The target is a Mop domain-containing protein from Oceanospirillaceae.

Target sequence: MMKAVYPIVAKPRMQKARFKSSARNQYSGQVMFMVTEGELVHTRLQLPSGYVIQALLTRASAEAMALKVGGVVSALFKAASVELLLDPHLELEISNQWWGEVTHIVEGNVRDEVTLRIAPEVEITALVNADFCRQQHLYKGDAACAVFSASSVILLTLAWED

Starting nanobody (VHH) binder, numbered sequentially along the chain: QVQLVESGGGLVQAGGSLRLSCAASGRTDNIFAMGWFRQAPGKEREFVAAIFWITGSTYYADSVKGRFTISRDNAKNTVYLQMNSLKPEDTAVYYCAAILISETGSGIKKRTYWGQGTQVTVSS

A model of the two together, with the target as the first chain:
Amino acid sequence: MMKAVYPIVAKPRMQKARFKSSARNQYSGQVMFMVTEGELVHTRLQLPSGYVIQALLTRASAEAMALKVGGVVSALFKAASVELLLDPHLELEISNQWWGEVTHIVEGNVRDEVTLRIAPEVEITALVNADFCRQQHLYKGDAACAVFSASSVILLTLAWED
Amino acid sequence: QVQLVESGGGLVQAGGSLRLSCAASGRTDNIFAMGWFRQAPGKEREFVAAIFWITGSTYYADSVKGRFTISRDNAKNTVYLQMNSLKPEDTAVYYCAAILISETGSGIKKRTYWGQGTQVTVSS
Repeated sequence: MMKAVYPIVAKPRMQKARFKSSARNQYSGQVMFMVTEGELVHTRLQLPSGYVIQALLTRASAEAMALKVGGVVSALFKAASVELLLDPHLELEISNQWWGEVTHIVEGNVRDEVTLRIAPEVEITALVNADFCRQQHLYKGDAACAVFSASSVILLTLAWED
Repeated sequence: QVQLVESGGGLVQAGGSLRLSCAASGRTDNIFAMGWFRQAPGKEREFVAAIFWITGSTYYADSVKGRFTISRDNAKNTVYLQMNSLKPEDTAVYYCAAILISETGSGIKKRTYWGQGTQVTVSS
């Protein structure tokens, strides 16, 4: 019996220009951990690579999609929601911090698109201000940490509606 | 608007193989996932297999694991179902489905499209 699951998405307020870039990070994974605190559900999902994404959802969203431990989900977040941290000694209280190597930089008028390789099969893209890479002397081959909040992560399940 | 066209169904003896195809045409730039379902006479439609379009991750019903393989060709907007070691209980109409997503100002909009179905008959 196929489960009917509706995608419920809690998104932060978005600037229109980012919708046209189509720059987005997407991963498939399995829910390993869930804790409900009031109206919020703290979720951790594990990718096949072993990397973990933390996501924060409303309880209504989690219930609407029948989210459960062991469930298969897709995690999505915009490249604009990813910030880069270069200082390895800085300890942040941000949920998701992935160190990797810069593999590609695409310069734009307002923003630069930076791609990091976190692991052989895991990449992440960040949109940073156009002068960031030049000012920070960030080039291909350099180390950087992709930082993104759990609230920026959108979870979608497979739901096949008639 | 997306249209899905299945092909590859037919009659085959138990133990045999078939490969189903489903080509998507129209507005295909926002495909999130594609999958296969089946429905035997007098039974409810059941999930068979699915593939996430961007990542390529695959998922199968327990009844077909190890015998069926779902795959995709992103350039052709086509999903395939390789069915091996077929059994009489695999007899059904097989339906292709696609989930497309788009962003709106307030969230993500999801829409499911279904194909017309293709008959698979496995004789003993």

Every structure and outcome here is a computed prediction, and no binding has been measured.

## CDR3 position 110

Is predicted binding to the target diminished by changing the binder's K to Q at position 110? No, it is about the same.

K110 only brushes the target's A159 and E161. Glutamine forms a hydrogen bond to the backbone of target T157, and binder T112 gains one to the backbone of A159. These bonds bring no clear benefit, perhaps because they replace bonds to water. The starting design remains the baseline.

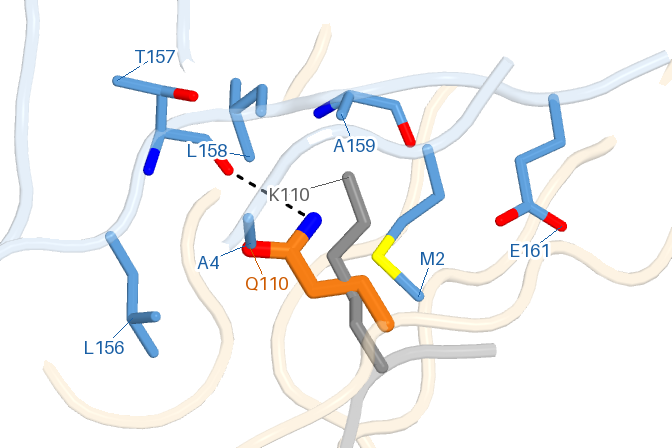
K to Q at position 110 near target T157, A159 and E161, with the old side chain gray, the new one orange and target residues blue. Throughout, dashed lines are the polar contacts of just the one model drawn; the text follows the consensus of the predictions, so the two can differ.

## CDR1 position 35

How is G to L at position 35 predicted to affect complex formation? It is strongly disfavoured, and the baseline stays.

The binder's G35 lies just within reach of target W160, and the mutant has no reliable bound structure. Glycine has no side chain, so leucine probably takes up room that the large tryptophan ring needs.

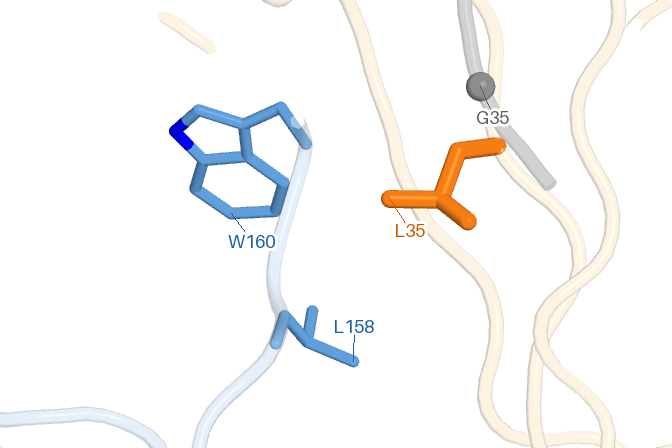
G to L at position 35, with target L158 and W160.

## CDR2 position 54

Is I to V at position 54 expected to increase affinity? Yes, an increase is expected, and this mutant becomes the baseline.

Both side chains rest against target Q26, so the contacts do not explain the gain. Valine keeps isoleucine's branched, nonpolar shape with one carbon fewer, and may fit more easily beside this polar residue.

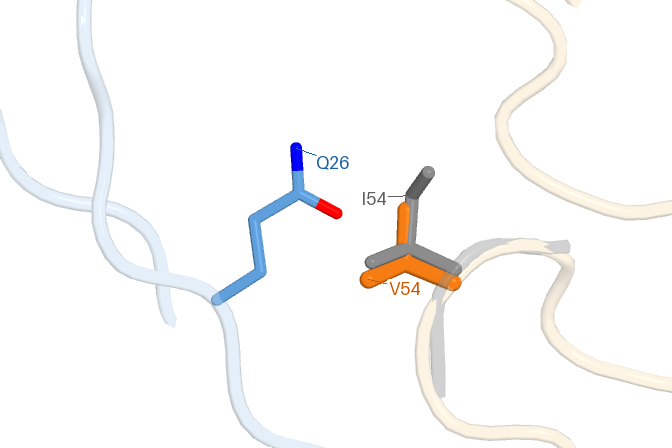
I to V at position 54, with target Q26.

## CDR3 position 99

Does I to M at position 99 diminish predicted binding? Yes, severely, so isoleucine stays.

The binder's I99 nestles against target L158 and W160, whereas the mutant cannot be placed on the target with confidence. Methionine is also hydrophobic, but it is longer, unbranched and more flexible. Shape therefore seems to matter here as well as hydrophobicity.

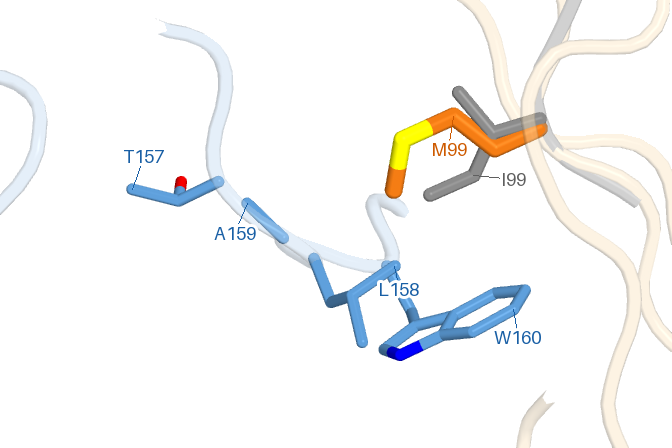
I to M at position 99, with the mutant laid onto the earlier design's pose beside target L158 and W160.

## CDR1 position 32

What is the predicted effect of F to N at position 32 on complex formation? It is disfavoured, and the baseline is kept.

The binder's F32 ring lies against target S74 and L156. Asparagine forms a hydrogen bond to S74 but gives up that packing. Elsewhere, binder F52 reaches target V73, binder S57 bonds to S28, and binder W114 meets D162. These additions apparently cannot make up for losing a broad nonpolar face.

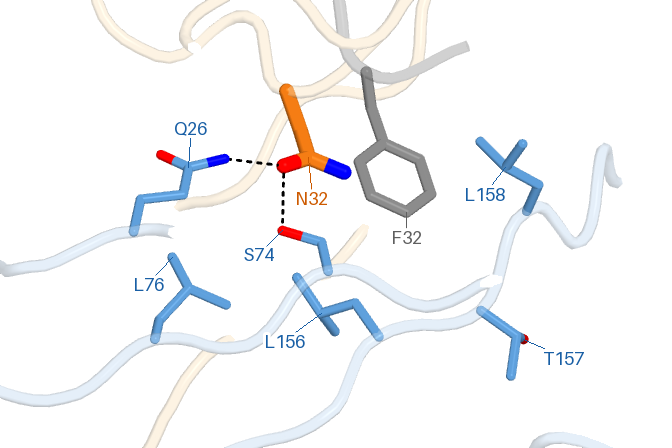
F to N at position 32, with target S74 and L156.

## CDR3 position 101

Should we expect higher affinity from I to Q at position 101? No, a large decrease is expected, and the change is dropped.

The binder's I101 makes a hydrophobic contact with target L156, and with glutamine no dependable complex emerges. A leucine side chain offers no hydrogen-bonding partner, so the polar amide is probably a poor neighbour for it.

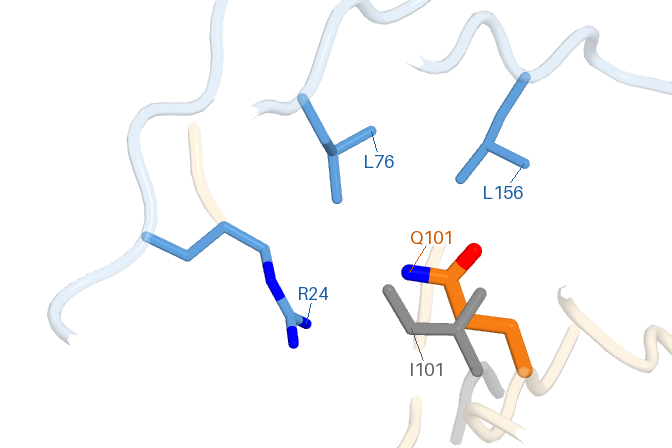
I to Q at position 101, with target R24, L76 and L156.

## CDR3 position 98

Is modelled binding diminished by A to R at position 98? Yes, greatly, and the baseline stands.

The binder's A98 only grazes target W160, yet the mutant has no convincing bound arrangement. A long, charged arginine may crowd the tryptophan or disturb the base of CDR3. A residue that makes little contact does not necessarily have room to grow.

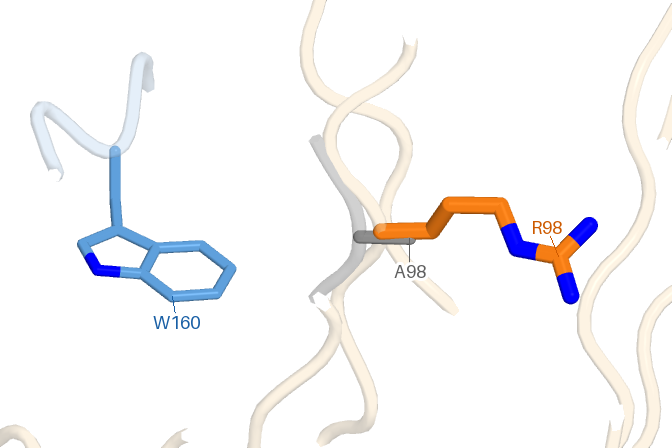
A to R at position 98, with target W160.

## CDR2 position 52

How is complex formation predicted to respond to F to Y at position 52? It is disfavoured, so phenylalanine is retained.

The binder's F52 sits among target S28, V72, S74 and L158. Tyrosine keeps S28 and L158 but loses V72 and S74, while binder T55 loses both its contact with Y27 and its hydrogen bond to S28. The added hydroxyl likely shifts the ring in a snug site and moves the loop with it.

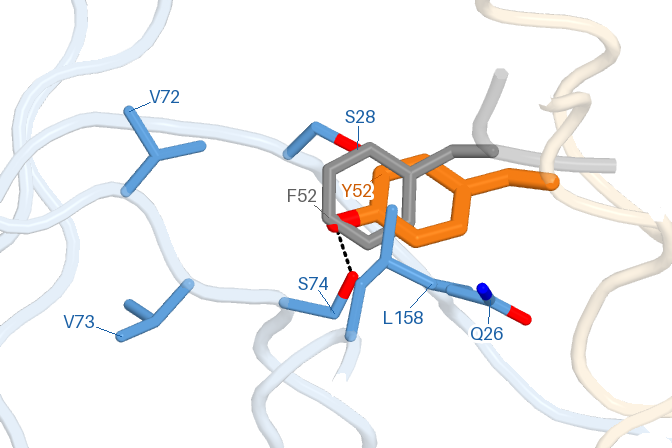
F to Y at position 52, with target S28, V72, S74 and L158.

## CDR3 position 112

Is T to H at position 112 expected to raise affinity? No, a steep fall is expected, and threonine stays.

The binder's T112 lies against target W160 and E161 and forms a hydrogen bond to the E161 backbone. The histidine mutant gives no trustworthy complex. Its ring is probably too bulky to sit so close to the target's tail.

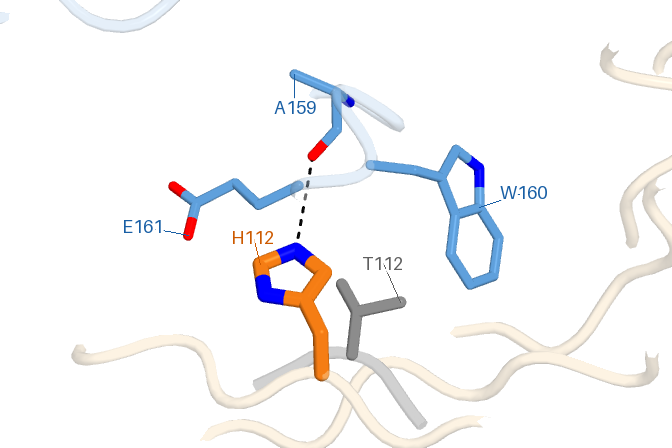
T to H at position 112, with target A159, W160 and E161.

## CDR2 position 57

Does S to D at position 57 weaken predicted binding? Yes, it does, and the baseline is unchanged.

In the baseline, binder S57 makes only glancing contact with target S28. Aspartate both packs against S28 and forms a hydrogen bond to it, but binder V54 loses target Q26 and binder T55 loses Y27. The local gain seems to come at the expense of the rest of the loop.

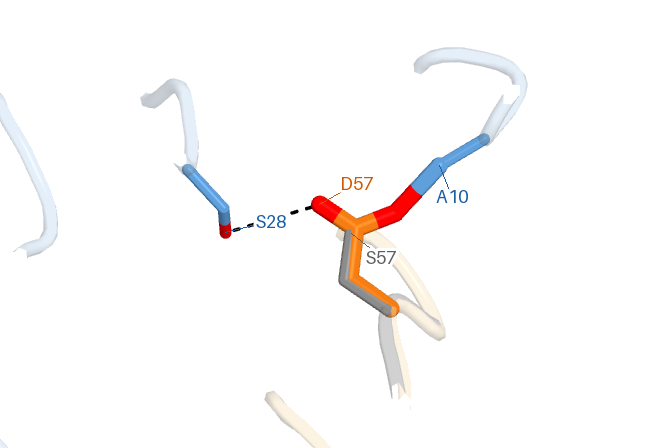
S to D at position 57, with the old binder laid onto the new pose beside target A10 and S28.

## CDR3 position 103

What does the prediction say about complex formation after E to R at position 103? It is heavily disfavoured, and glutamate is kept.

The binder's E103 forms a salt bridge with target R24, and the mutant has no well-defined placement on the target. Reversing the charge removes that attraction and would bring a positive side chain near R24 and K78, which plausibly repel it.

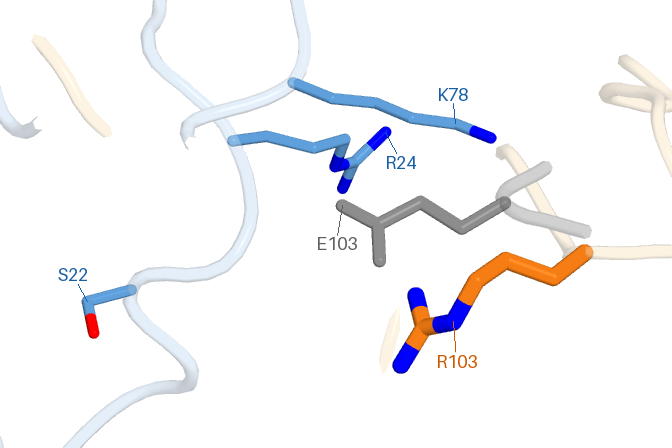
E to R at position 103, with target S22, R24 and K78.

## Position 32 again

Is an increase in affinity expected from F to I at position 32? No, a large decrease is expected, so the baseline holds.

With the binder's ring gone from target S74 and L156, no reliable complex is found. Isoleucine is hydrophobic, yet it fares worse than polar asparagine did. This suggests that the site suits a flat side chain and has trouble with branching next to the backbone.

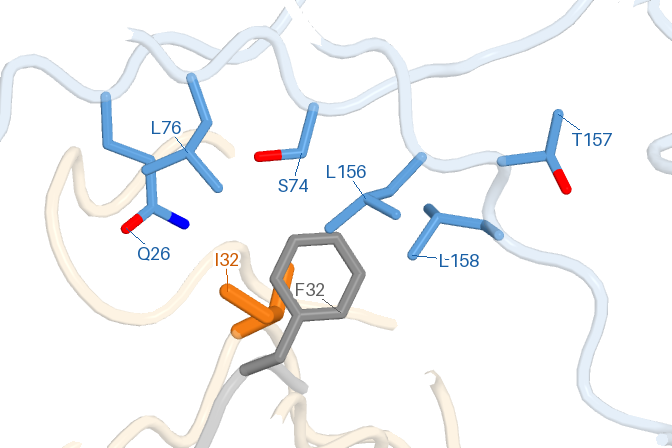
F to I at position 32, with target S74, L76 and L156.

## Position 103 again

Is predicted binding diminished by E to A at position 103? Yes, sharply, and this change is also set aside.

Alanine cannot form the salt bridge to target R24, and the bound structure becomes uncertain. Since alanine is uncharged, repulsion alone cannot explain both mutants at this position. Glutamate itself appears to contribute, through its negative charge or its hydrogen bonding.

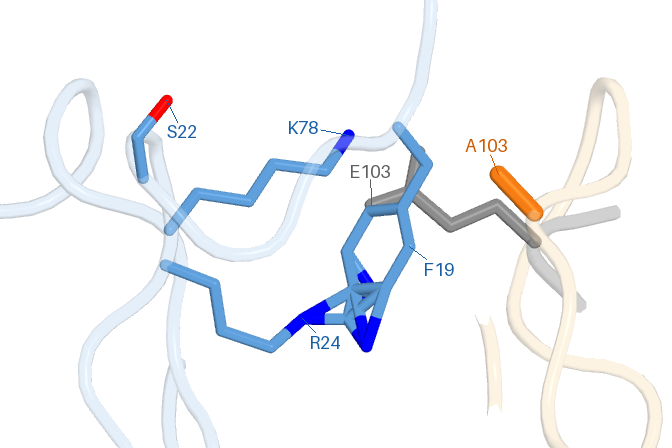
E to A at position 103, with target S22, R24 and K78.

## CDR2 position 50

How should A to R at position 50 affect complex formation? It is predicted to be strongly disfavoured, and alanine remains.

The binder's A50 sets its methyl group against target W160, and the arginine mutant yields no credible complex. Arginine can stack on tryptophan where space allows, but here it would probably be squeezed into a tight, nonpolar site.

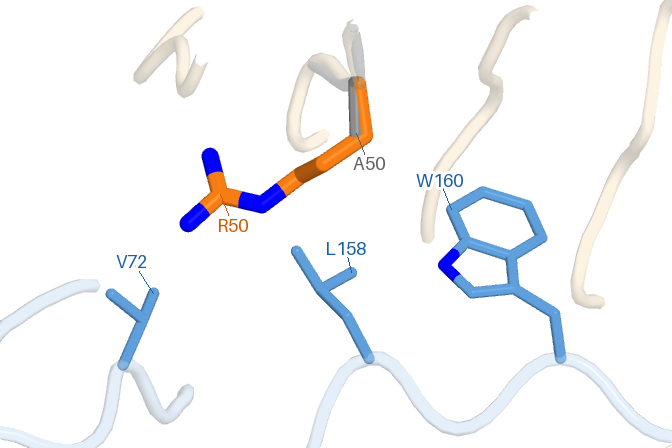
A to R at position 50, with the mutant laid onto the earlier design's pose beside target V72, L158 and W160.

## Position 57 again

Is S to F at position 57 expected to increase affinity? Yes, a large increase is expected. This mutant, which also carries V54, is the new baseline.

Where serine hardly reaches target S28, phenylalanine spreads across S28, G29, P48 and V72. Binder F52 also gains target V73, and binder T112 bonds to the A159 backbone. Binder E103 trades its salt bridge with R24 for hydrogen bonding to S22, so that bridge is not indispensable. The ring likely helps by covering a largely nonpolar patch that neither serine nor aspartate can span.

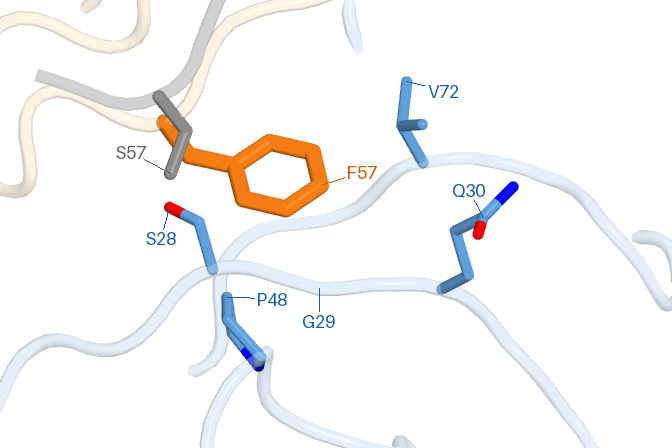
S to F at position 57, with target S28, G29, P48 and V72.

## CDR2 position 59

Is modelled binding diminished by Y to D at position 59? No, it is enhanced, and D59 joins V54 and F57 in the baseline.

Tyrosine and aspartate both touch target V72, and binder T112 loses its hydrogen bond to the A159 backbone. These contacts do not account for the improvement, though they show that contact with V72 needs no ring here.

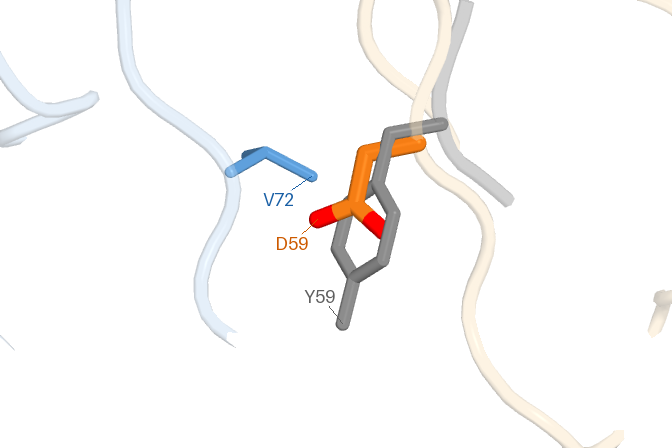
Y to D at position 59, with target V72.

## Position 99 again

What is the predicted outcome of I to L at position 99 for complex formation? It is essentially unaffected, so the baseline keeps isoleucine.

Leucine preserves the contacts with target L158 and W160 and adds A159. Meanwhile, binder A50 and T112 lose their packing against W160, and binder I108 loses target I154. Gains and losses seem to cancel. Taken with the earlier methionine mutant, this suggests a preference for a branched hydrophobic side chain.

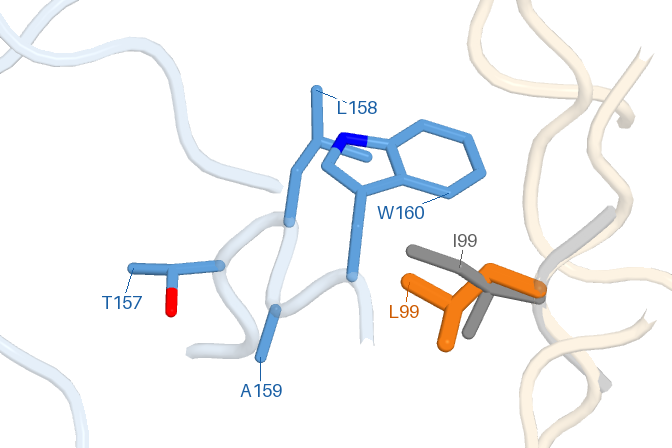
I to L at position 99, with the old binder laid onto the new pose beside target L158, A159 and W160.

## Position 59 again

Is D to E at position 59 expected to improve affinity? No, a decrease is expected, and aspartate stays.

Glutamate still touches target V72, and binder I101 regains contact with L156, so the contacts leave the decline unexplained. Both acids carry the same charge. Since aspartate outperforms both glutamate and tyrosine, its shorter length may be what counts.

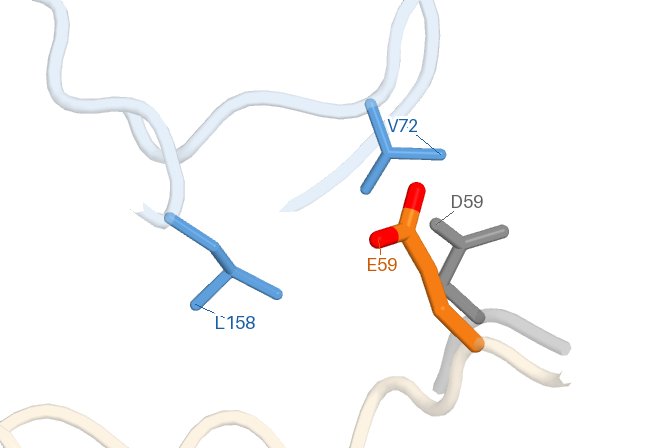
D to E at position 59, with target V72 and L158.

## What the predictions favour

The best design carries three changes: I to V at position 54, S to F at position 57 and Y to D at position 59. Its modelled interface is confident, and it is predicted to bind far better than the starting design.

Final sequence: QVQLVESGGGLVQAGGSLRLSCAASGRTDNIFAMGWFRQAPGKEREFVAAIFWVTGFTDYADSVKGRFTISRDNAKNTVYLQMNSLKPEDTAVYYCAAILISETGSGIKKRTYWGQGTQVTVSS

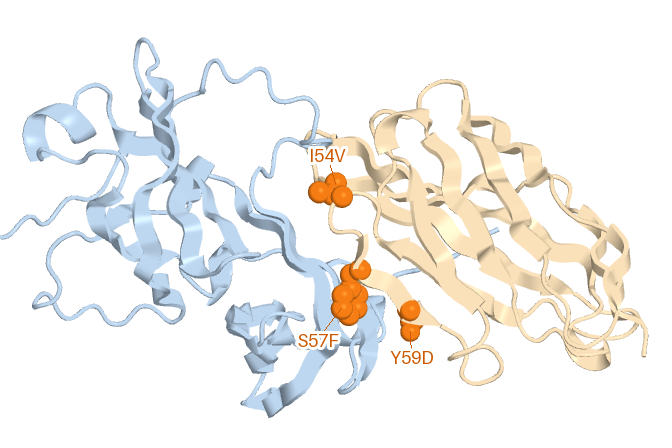
The whole final complex, with the target pale blue, the binder pale orange and the side chains that differ from the start as orange spheres.

On the target's strands, the predictions favour phenylalanines: binder F32 against S74 and L156, F52 among S28, V72, V73, S74 and L158, and F57 across S28, G29, P48 and V72. Around these rings, smaller residues do well, with binder V54 beside target Q26, T55 bonded to S28 and D59 beside V72.

Around target W160, the predictions favour a close fit. Binder F37, A50, A97, I99 and T112 pack against it, with a branched hydrophobic residue preferred at 99, and G35 and A98 are best left small. Binder T112 and W114 bond to the backbone of target E161. Elsewhere in CDR3, the predictions support keeping nonpolar I101 and acidic E103, which in the final design bonds to target S22.

They disfavour added bulk near W160, replacing the rings at 32 and 52, removing the acid at 103, and trading nonpolar packing for a new hydrogen bond.